The starting design is an antibody Fv modelled against the bacterial small ribosomal subunit protein uS17.

Target: MANNAETNESKSTGRRSTKIGVVVSNKMQKSVVVAVENTVMSGMYQKYVKRTSRFMAHCENNDVNVGDRVLIEETRPLSKRKRWNVREVIARAN

Starting design: VH: QVQLQESGPGLVEPSGTLSLTCAVSGGSDDEDYIWTWVRQTPGTGLEWIGEIEEGRPPDYNPSLKSRVTISVDKSKNQFSLKLSSVIAADTAAYYCARIDLEEMGIAYWGQGTLVTVSS VL: DIQMTQSPSSLSASVGDRVSITCRASQNIINEANWYQQKPGKAPKLLINAAGTRPSGVPSRVSGSGSGTDFTLTISSLQSEDFATYYCQQDGTDAVTFGQGTKVEIK

Predicted structure:
Amino acid sequence: MANNAETNESKSTGRRSTKIGVVVSNKMQKSVVVAVENTVMSGMYQKYVKRTSRFMAHCENNDVNVGDRVLIEETRPLSKRKRWNVREVIARAN
Amino acid sequence: QVQLQESGPGLVEPSGTLSLTCAVSGGSDDEDYIWTWVRQTPGTGLEWIGEIEEGRPPDYNPSLKSRVTISVDKSKNQFSLKLSSVIAADTAAYYCARIDLEEMGIAYWGQGTLVTVSS
Amino acid sequence: DIQMTQSPSSLSASVGDRVSITCRASQNIINEANWYQQKPGKAPKLLINAAGTRPSGVPSRVSGSGSGTDFTLTISSLQSEDFATYYCQQDGTDAVTFGQGTKVEIK
Repeated sequence: MANNAETNESKSTGRRSTKIGVVVSNKMQKSVVVAVENTVMSGMYQKYVKRTSRFMAHCENNDVNVGDRVLIEETRPLSKRKRWNVREVIARAN
Repeated sequence: QVQLQESGPGLVEPSGTLSLTCAVSGGSDDEDYIWTWVRQTPGTGLEWIGEIEEGRPPDYNPSLKSRVTISVDKSKNQFSLKLSSVIAADTAAYYCARIDLEEMGIAYWGQGTLVTVSS
Repeated sequence: DIQMTQSPSSLSASVGDRVSITCRASQNIINEANWYQQKPGKAPKLLINAAGTRPSGVPSRVSGSGSGTDFTLTISSLQSEDFATYYCQQDGTDAVTFGQGTKVEIK
């Protein structure tokens, strides 16, 4: 049975945030931790610096490995810190 | 490596405010971490108070939520705890700590500081 | 909140003994359980995360197992430095909660 989410409704109103990052941990069942670099402006001197944020993402099959580049998509909270799904493995680390 | 040190008054009057600061030294400053407070008594054991990740609202233990404020001062490499309207049951050893999301669990702890609520 | 119930509350053992401590969660937490060791006057030390993962520096005689609601910490051959109090902790969907502790004493 196909899910009810197959409607052609505009994704702009229900659009979930996405991020691309590298898996840094897969120790928990059905979960990975993904590191995402962002460039942010430093306040007083208006200088761009890199910041790394970590996101816990769900992966149903436990087949995502440390070093993989993944696309993650925001979802409702699945646990206290898990608010993302792994949508796609973009590149394997080998 | 990363070191955490609690400071603040060790004695607080009933109905007053418990106020602690955690000084953070070492570690990387180009990553986001989760900063947490935990307390311990012989009677209630270990109790999570709450946690904060910079740029996000804090999460608090529901049993303490109405009385707790946790905040970060990134410019001073510090985070703080305030617990208002204290009672004798708030007497405990208070620990500040850091959680790395990829490790899960509380891997880095301060040495703890005893706070006594007494008149 | 998810309650974590440890058993036993204390045990006596000799160097070389195998000991096990159990922890039961009041609802399914998958493998989101951690274990800590605490010695008098010291902060807790993380021993096991994600039910069975051993952080760097934790000796191989210490192991964790379990999933769902039932979790076990096992020390396969007690050493003198293992006499301490042990706590389980859940870090799942609700507020963090700890078990009440298990004191491991020398016989």

Numbering runs sequentially along each chain rather than by an antibody scheme. Binder residues are marked VH or VL, and unmarked residues belong to the target. Every structure and binding effect described here is computed, not measured.

CDR-H1 lies along the target strand from R51 to R54. In CDR-H3, VH L101 rests against V33, R54, F55, M56 and R81, and VH E102 forms a salt bridge with R54. VH E51 and VL D91 pair with K80 and R81, while CDR-L1 and CDR-L2 cover the loop from K27 to Q29.

In the presence of VH L101P and VL G92A, our first trial, predicted binding appears diminished. Proline only grazes R54 and M56, giving up the leucine's broad packing. VL A92 gains a backbone hydrogen bond with K80, but this apparently cannot compensate. The starting design remains the current lead.

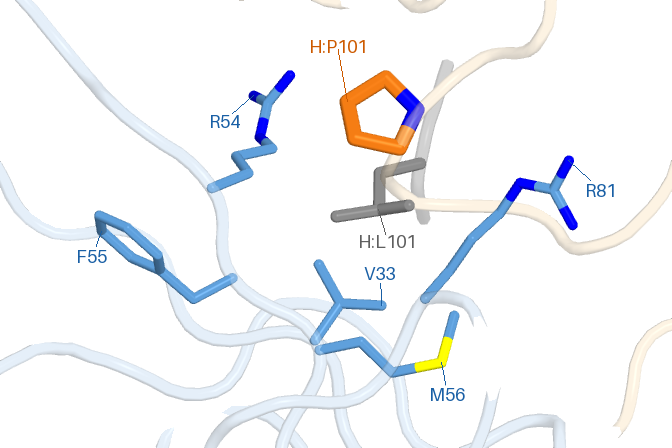
VH L101P beside target V33, R54, F55, M56 and R81, with the old side chain gray, the new one orange and target residues blue. Here and below, any dashes link polar atoms that lie close in one sampled model; only those that persist from model to model count as bonds in the text.

For binding, VL I30T/T53N/V96S is predicted to be beneficial. The new residues touch the same partners as the old ones: Q29, K27 and, lightly, K80. Polar side chains may suit these polar neighbors, though the contacts do little to explain the gain. This variant becomes the current lead.

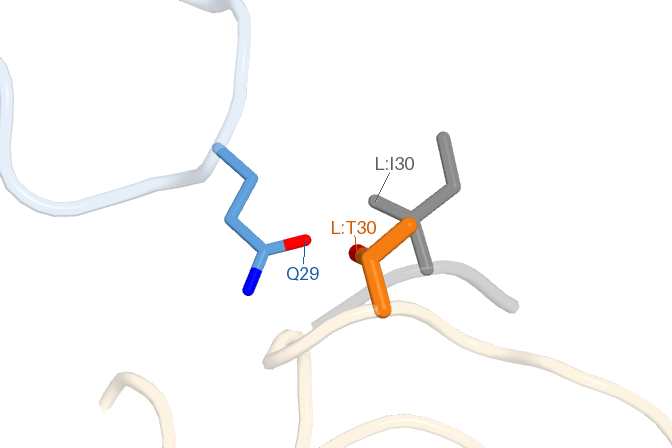
VL I30T next to target Q29.

With VH E51S/E102Q, predicted binding goes down sharply. Serine loses the glutamate's contact with K80 and its salt bridge to R81. Glutamine hydrogen-bonds to R54, but the charge pairing and the contacts with V24, S25 and V33 disappear. Removing two acids from this basic surface is the likely cost.

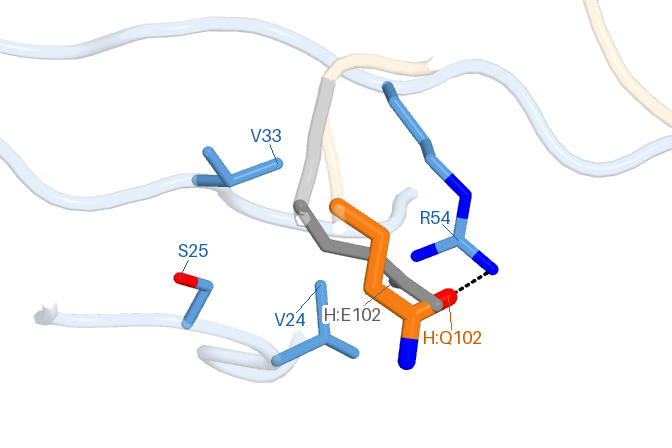
VH E102Q with target V24, S25, V33 and R54.

If we introduce VH D29I and VL N31D/T93S, we see roughly steady predicted binding. VH I29 lets go of R51, and VL D31 keeps its hydrogen bond to the Q29 backbone but not to K27. VL S93 brushes K80, as threonine did. New contacts, including a VH D59 salt bridge to K80, may offset the losses. The current lead stays.

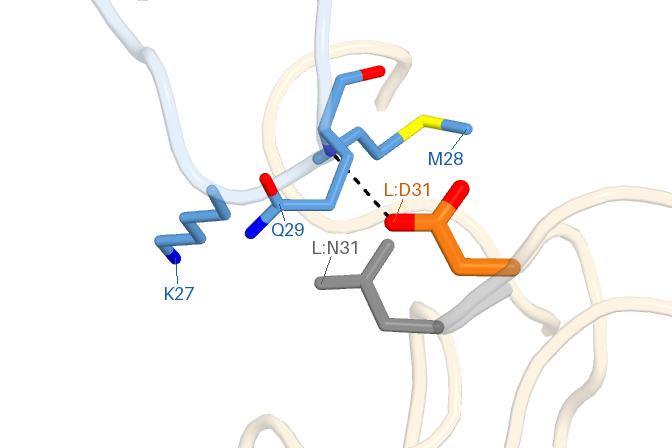
VL N31D at target K27, M28 and Q29.

Variant VH E102M with VL D91Q is predicted to be strongly affinity-lowering. Methionine lies against V24, S25 and R54 but cannot form a salt bridge. VL Q91 replaces salt bridges to K80 and R81 with a hydrogen bond to R81. Filling the space seems a poor substitute for matching the charge.

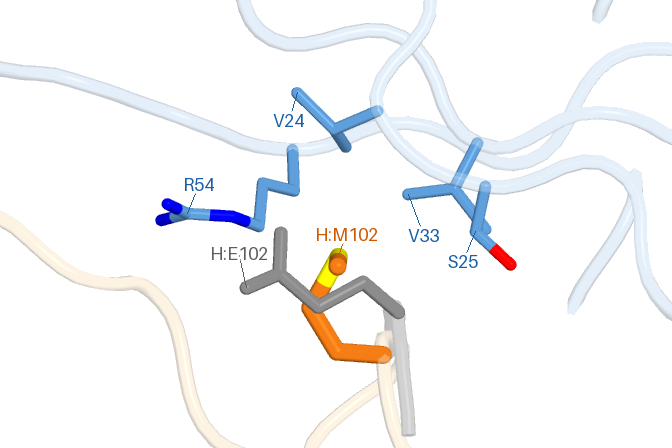
VH E102M among target V24, S25, V33 and R54.

In the presence of VH D30N/D32N/D59S, predicted binding appears essentially unaffected. VH N30 keeps the backbone bond with T52. VH N32 trades its bonds to R51, T52 and S53 for packing and a hydrogen bond to the R54 backbone, and VH 59 stays peripheral. Evidently not every acid is needed. We keep the current lead.

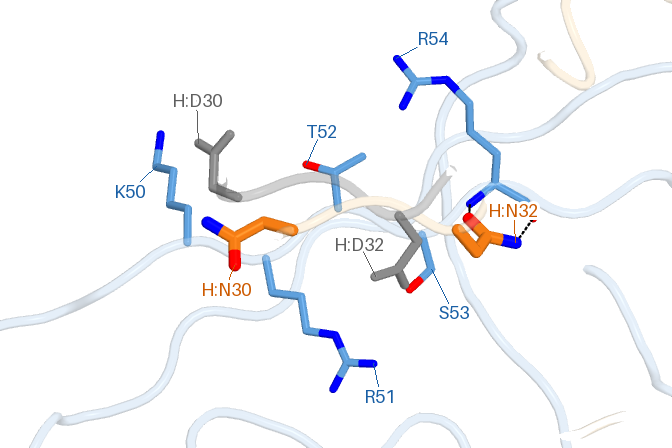
VH D30N/D32N along target K50 to R54.

VH E53Y/D59E/M104Q is predicted to benefit binding. VH 53 scarcely reached R54 before, and tyrosine now hydrogen-bonds to its backbone. One extra methylene lets VH E59 lie against K80 and form a salt bridge with R83. VH Q104 keeps M28 but releases M56. Better reach from CDR-H2 is a plausible explanation, although no mutation is isolated. All three enter the current lead.

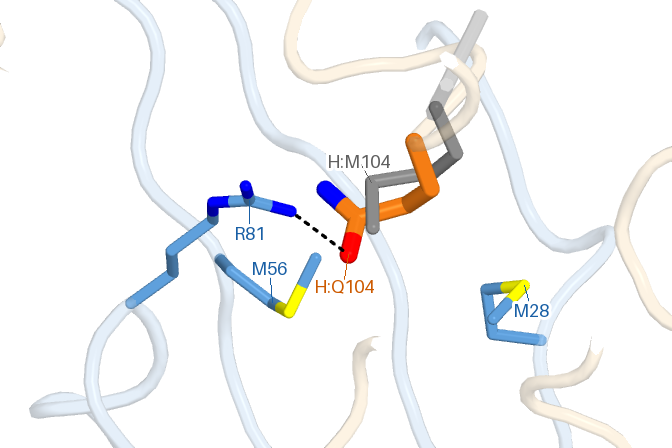
VH M104Q near target M28, M56 and R81.

What happens with VH E31G and VL N31K is that predicted binding falls steeply. Glycine has no side chain to pair with R54. Lysine loses the asparagine's hydrogen bonds to the K27 and Q29 backbone and its packing on M28. It also brings positive charge near K27, which may add to the penalty.

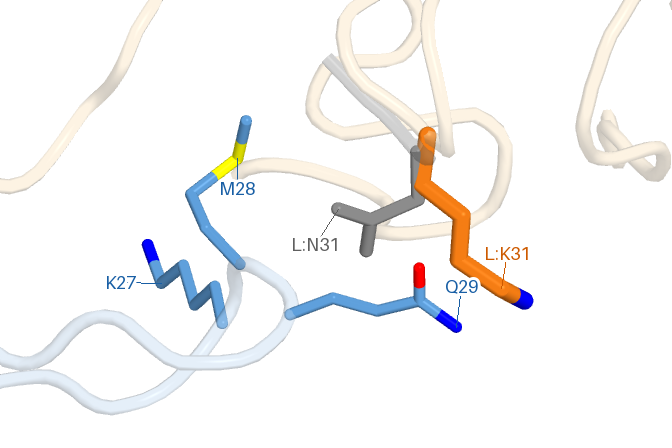
VL N31K facing target K27, M28 and Q29.

If we introduce VH E31N/D32N and VL N31D, the prediction is looser binding. The two asparagines still contact the strand, but the salt bridges to R54 and R51 are gone, and VL D31 again misses the K27 backbone. VH D32N and VL N31D were each tolerated in other combinations, so VH E31N or the accumulated losses may be responsible.

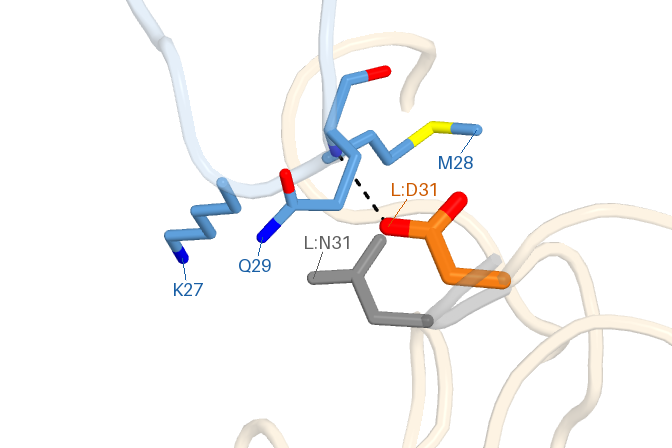
VL N31D beside target K27, M28 and Q29.

Variant VH D32W/L101F with VL T93D is predicted to be affinity-preserving. Phenylalanine keeps all the leucine's partners, suggesting room for an aromatic ring. Tryptophan loses the R51 salt bridge but packs and hydrogen-bonds along T52 and S53. VL D93 loses a backbone bond to K80. With no net gain, the current lead stands.

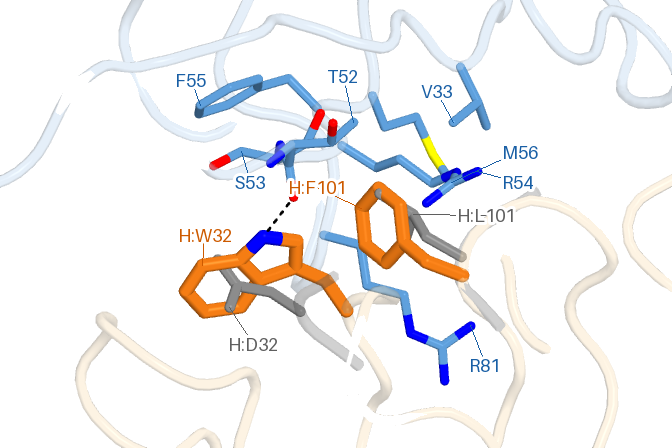
VH D32W/L101F with target V33, T52 to M56, and R81.

In the presence of VH I99Q/E102W, predicted binding appears greatly diminished. VH Q99 turns a faint contact with R81 into a hydrogen bond. Tryptophan still covers V33 and R54, but loses the R54 salt bridge and the backbone bond to S25. CDR-H1 also sheds bonds, so the disturbance may spread beyond the mutated loop.

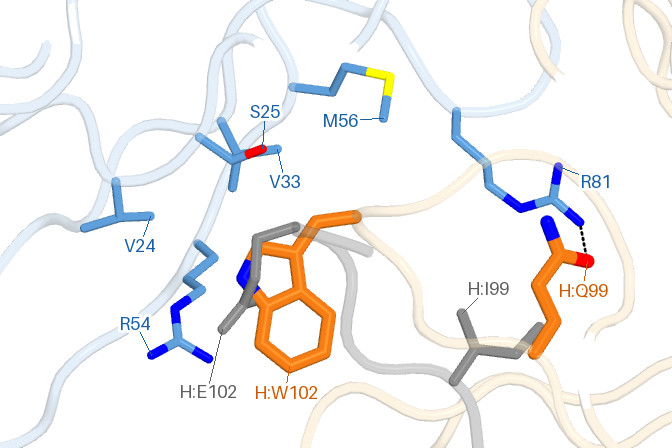
VH I99Q/E102W with target V24, S25, V33, R54, M56 and R81.

For binding, VH D30A/L101A/E102T is predicted to be very harmful. VH A30 loses its hold on T52, and of the leucine's partners VH A101 retains only R54. Threonine preserves the backbone bond to S25 but not the salt bridge. Every replacement of VH E102 has accompanied a large drop, which points to its charge, though none is tested alone.

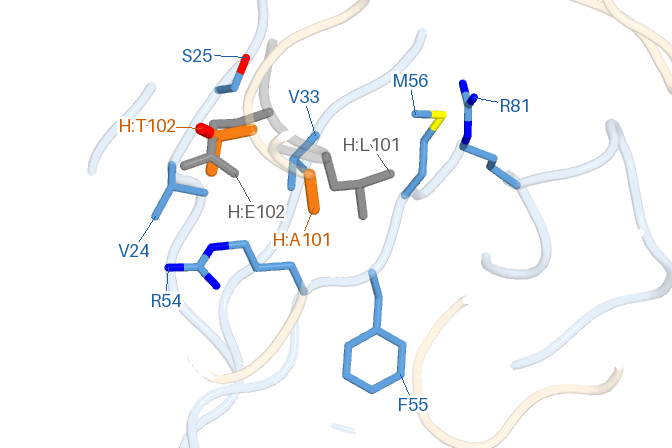
VH L101A/E102T against target V24, S25, V33, R54, F55, M56 and R81.

With VH D32N/Y53T/Q104D, predicted binding goes down. VH N32 again gives up R51, and threonine loses the tyrosine's hydrogen bond to the R54 backbone, probably for lack of reach. VH D104 keeps M28 and adds a salt bridge to R81, so an extra charge pair does not guarantee improvement.

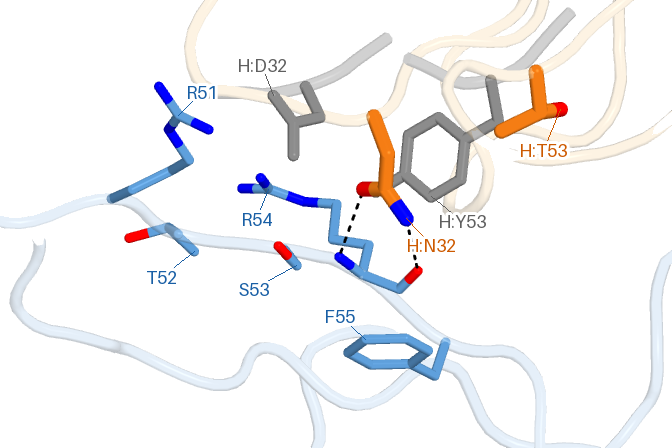
VH D32N/Y53T along target R51 to F55.

If we introduce VH E51D/L101I, we expect looser binding. Aspartate forms salt bridges with both K80 and R81, so charge pairing survives. Isoleucine, however, touches only R54. Its branch next to the backbone may keep it from spreading over V33, F55 and M56 as leucine and phenylalanine do.

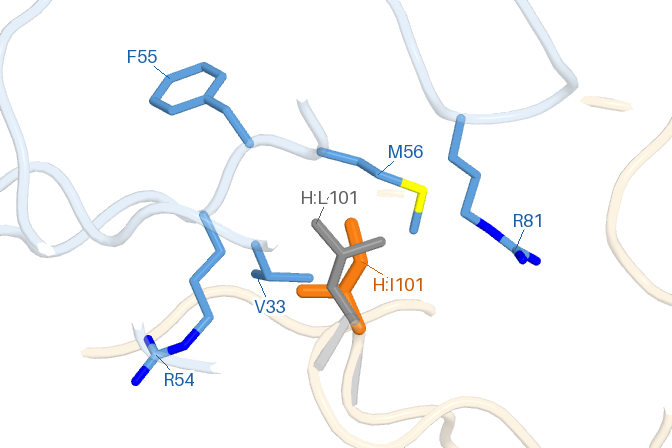
VH L101I beside target V33, R54, F55, M56 and R81.

Variant VH E31Q/I34L is predicted to be affinity-enhancing. Glutamine exchanges the R54 salt bridge for a hydrogen bond, lies against T52, and bonds to R51 through its backbone. VH L34 contacts R81, as isoleucine did. Since the shorter glycine and asparagine appeared in weaker variants, length and hydrogen bonding may matter more than charge at VH 31. Both mutations join the current lead.

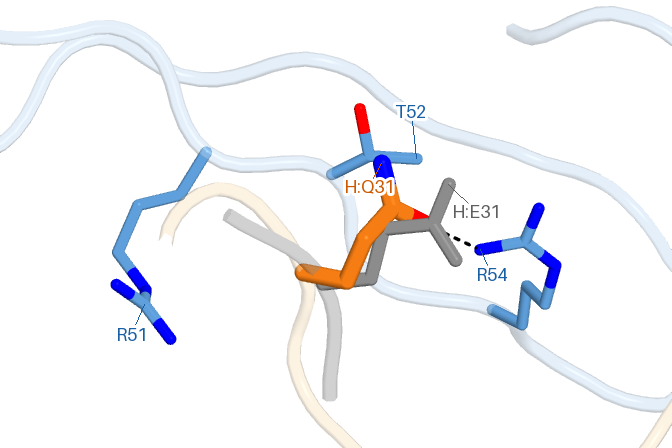
VH E31Q with target R51, T52 and R54.

In the presence of VH D30L/Y53D/R56I, predicted binding appears much diminished. None of the new residues keeps a stable target contact. VH 30 loses T52, VH 53 and VH 56 both lose hydrogen bonds to the R54 backbone, and the arginine's packing on F55 goes too. Even a positive residue can apparently be useful here if it reaches a backbone partner.

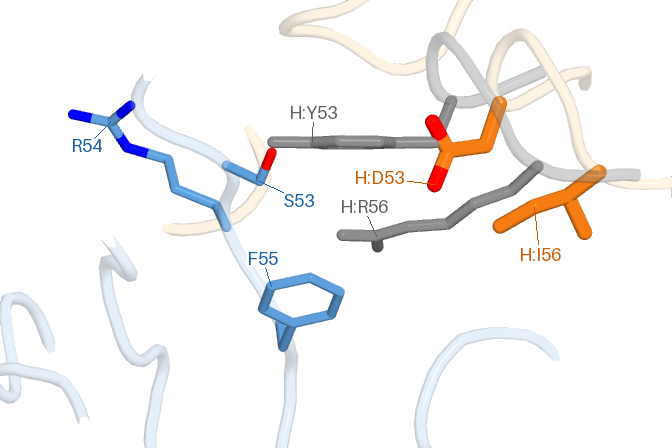
VH Y53D/R56I near target S53, R54 and F55.

VH Y53W/E59D with VL N31D is predicted to harm binding severely. Tryptophan lies against R54 without the tyrosine's hydrogen bond. VH D59 loses K80 and R83, presumably because it is shorter, and VL D31 retains only Q29. These chemically conservative changes seem to sacrifice the geometry the contacts need.

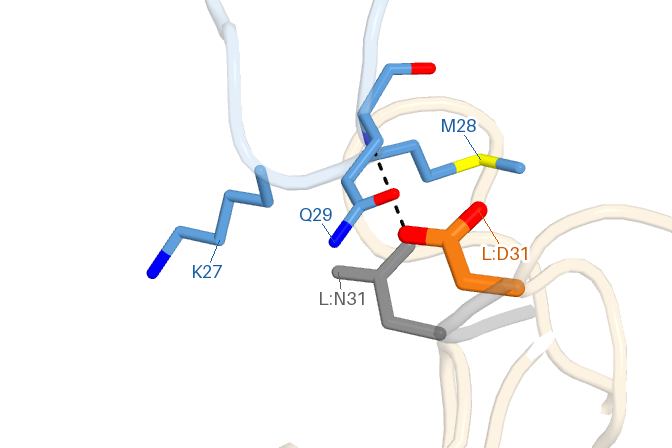
VL N31D alongside target K27, M28 and Q29.

The best design overall carries VH E31Q/I34L/E53Y/D59E/M104Q and VL I30T/T53N/V96S. It is predicted to bind far better than the start, with a confidently modelled interface.

Final design: VH: QVQLQESGPGLVEPSGTLSLTCAVSGGSDDQDYLWTWVRQTPGTGLEWIGEIYEGRPPEYNPSLKSRVTISVDKSKNQFSLKLSSVIAADTAAYYCARIDLEEQGIAYWGQGTLVTVSS VL: DIQMTQSPSSLSASVGDRVSITCRASQNITNEANWYQQKPGKAPKLLINAAGNRPSGVPSRVSGSGSGTDFTLTISSLQSEDFATYYCQQDGTDASTFGQGTKVEIK

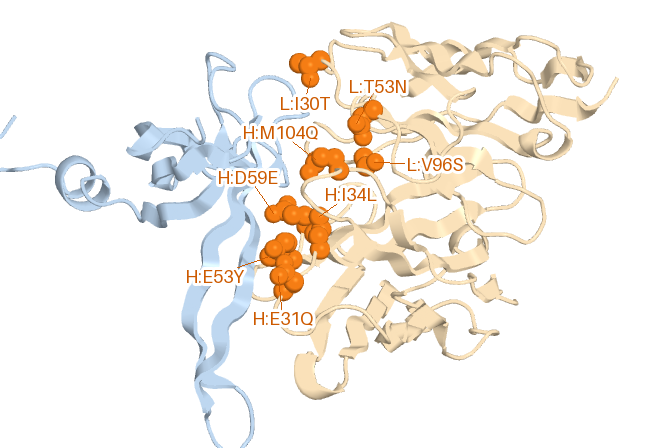
The whole final complex, with the target pale blue, the binder pale orange and side chains that differ from the start as orange spheres.

What does this target want? Remembering that the mutations come in groups, the predictions favor well-placed acids: glutamate at VH 102 for R54, acids at VH 51 and VL 91 for K80 and R81, and glutamate at VH 59 to reach R83. They favor leucine or phenylalanine at VH 101, over V33, F55 and M56. They also favor hydrogen bonds to the target's exposed backbone, from tyrosine at VH 53, arginine at VH 56 and asparagine at VL 31, with glutamine at VH 31 and aspartate or asparagine at VH 30 holding CDR-H1 along the strand. VH 32 is more forgiving, and polar residues appear to suit VL 30, VL 53 and VL 96.

The predictions argue against neutralizing VH 102, placing proline, alanine or isoleucine at VH 101, shortening VH 31, replacing the tyrosine at VH 53, or putting lysine at VL 31. On this basic surface, negative charge appears to help only when the side chain also has the reach and shape to meet its partner.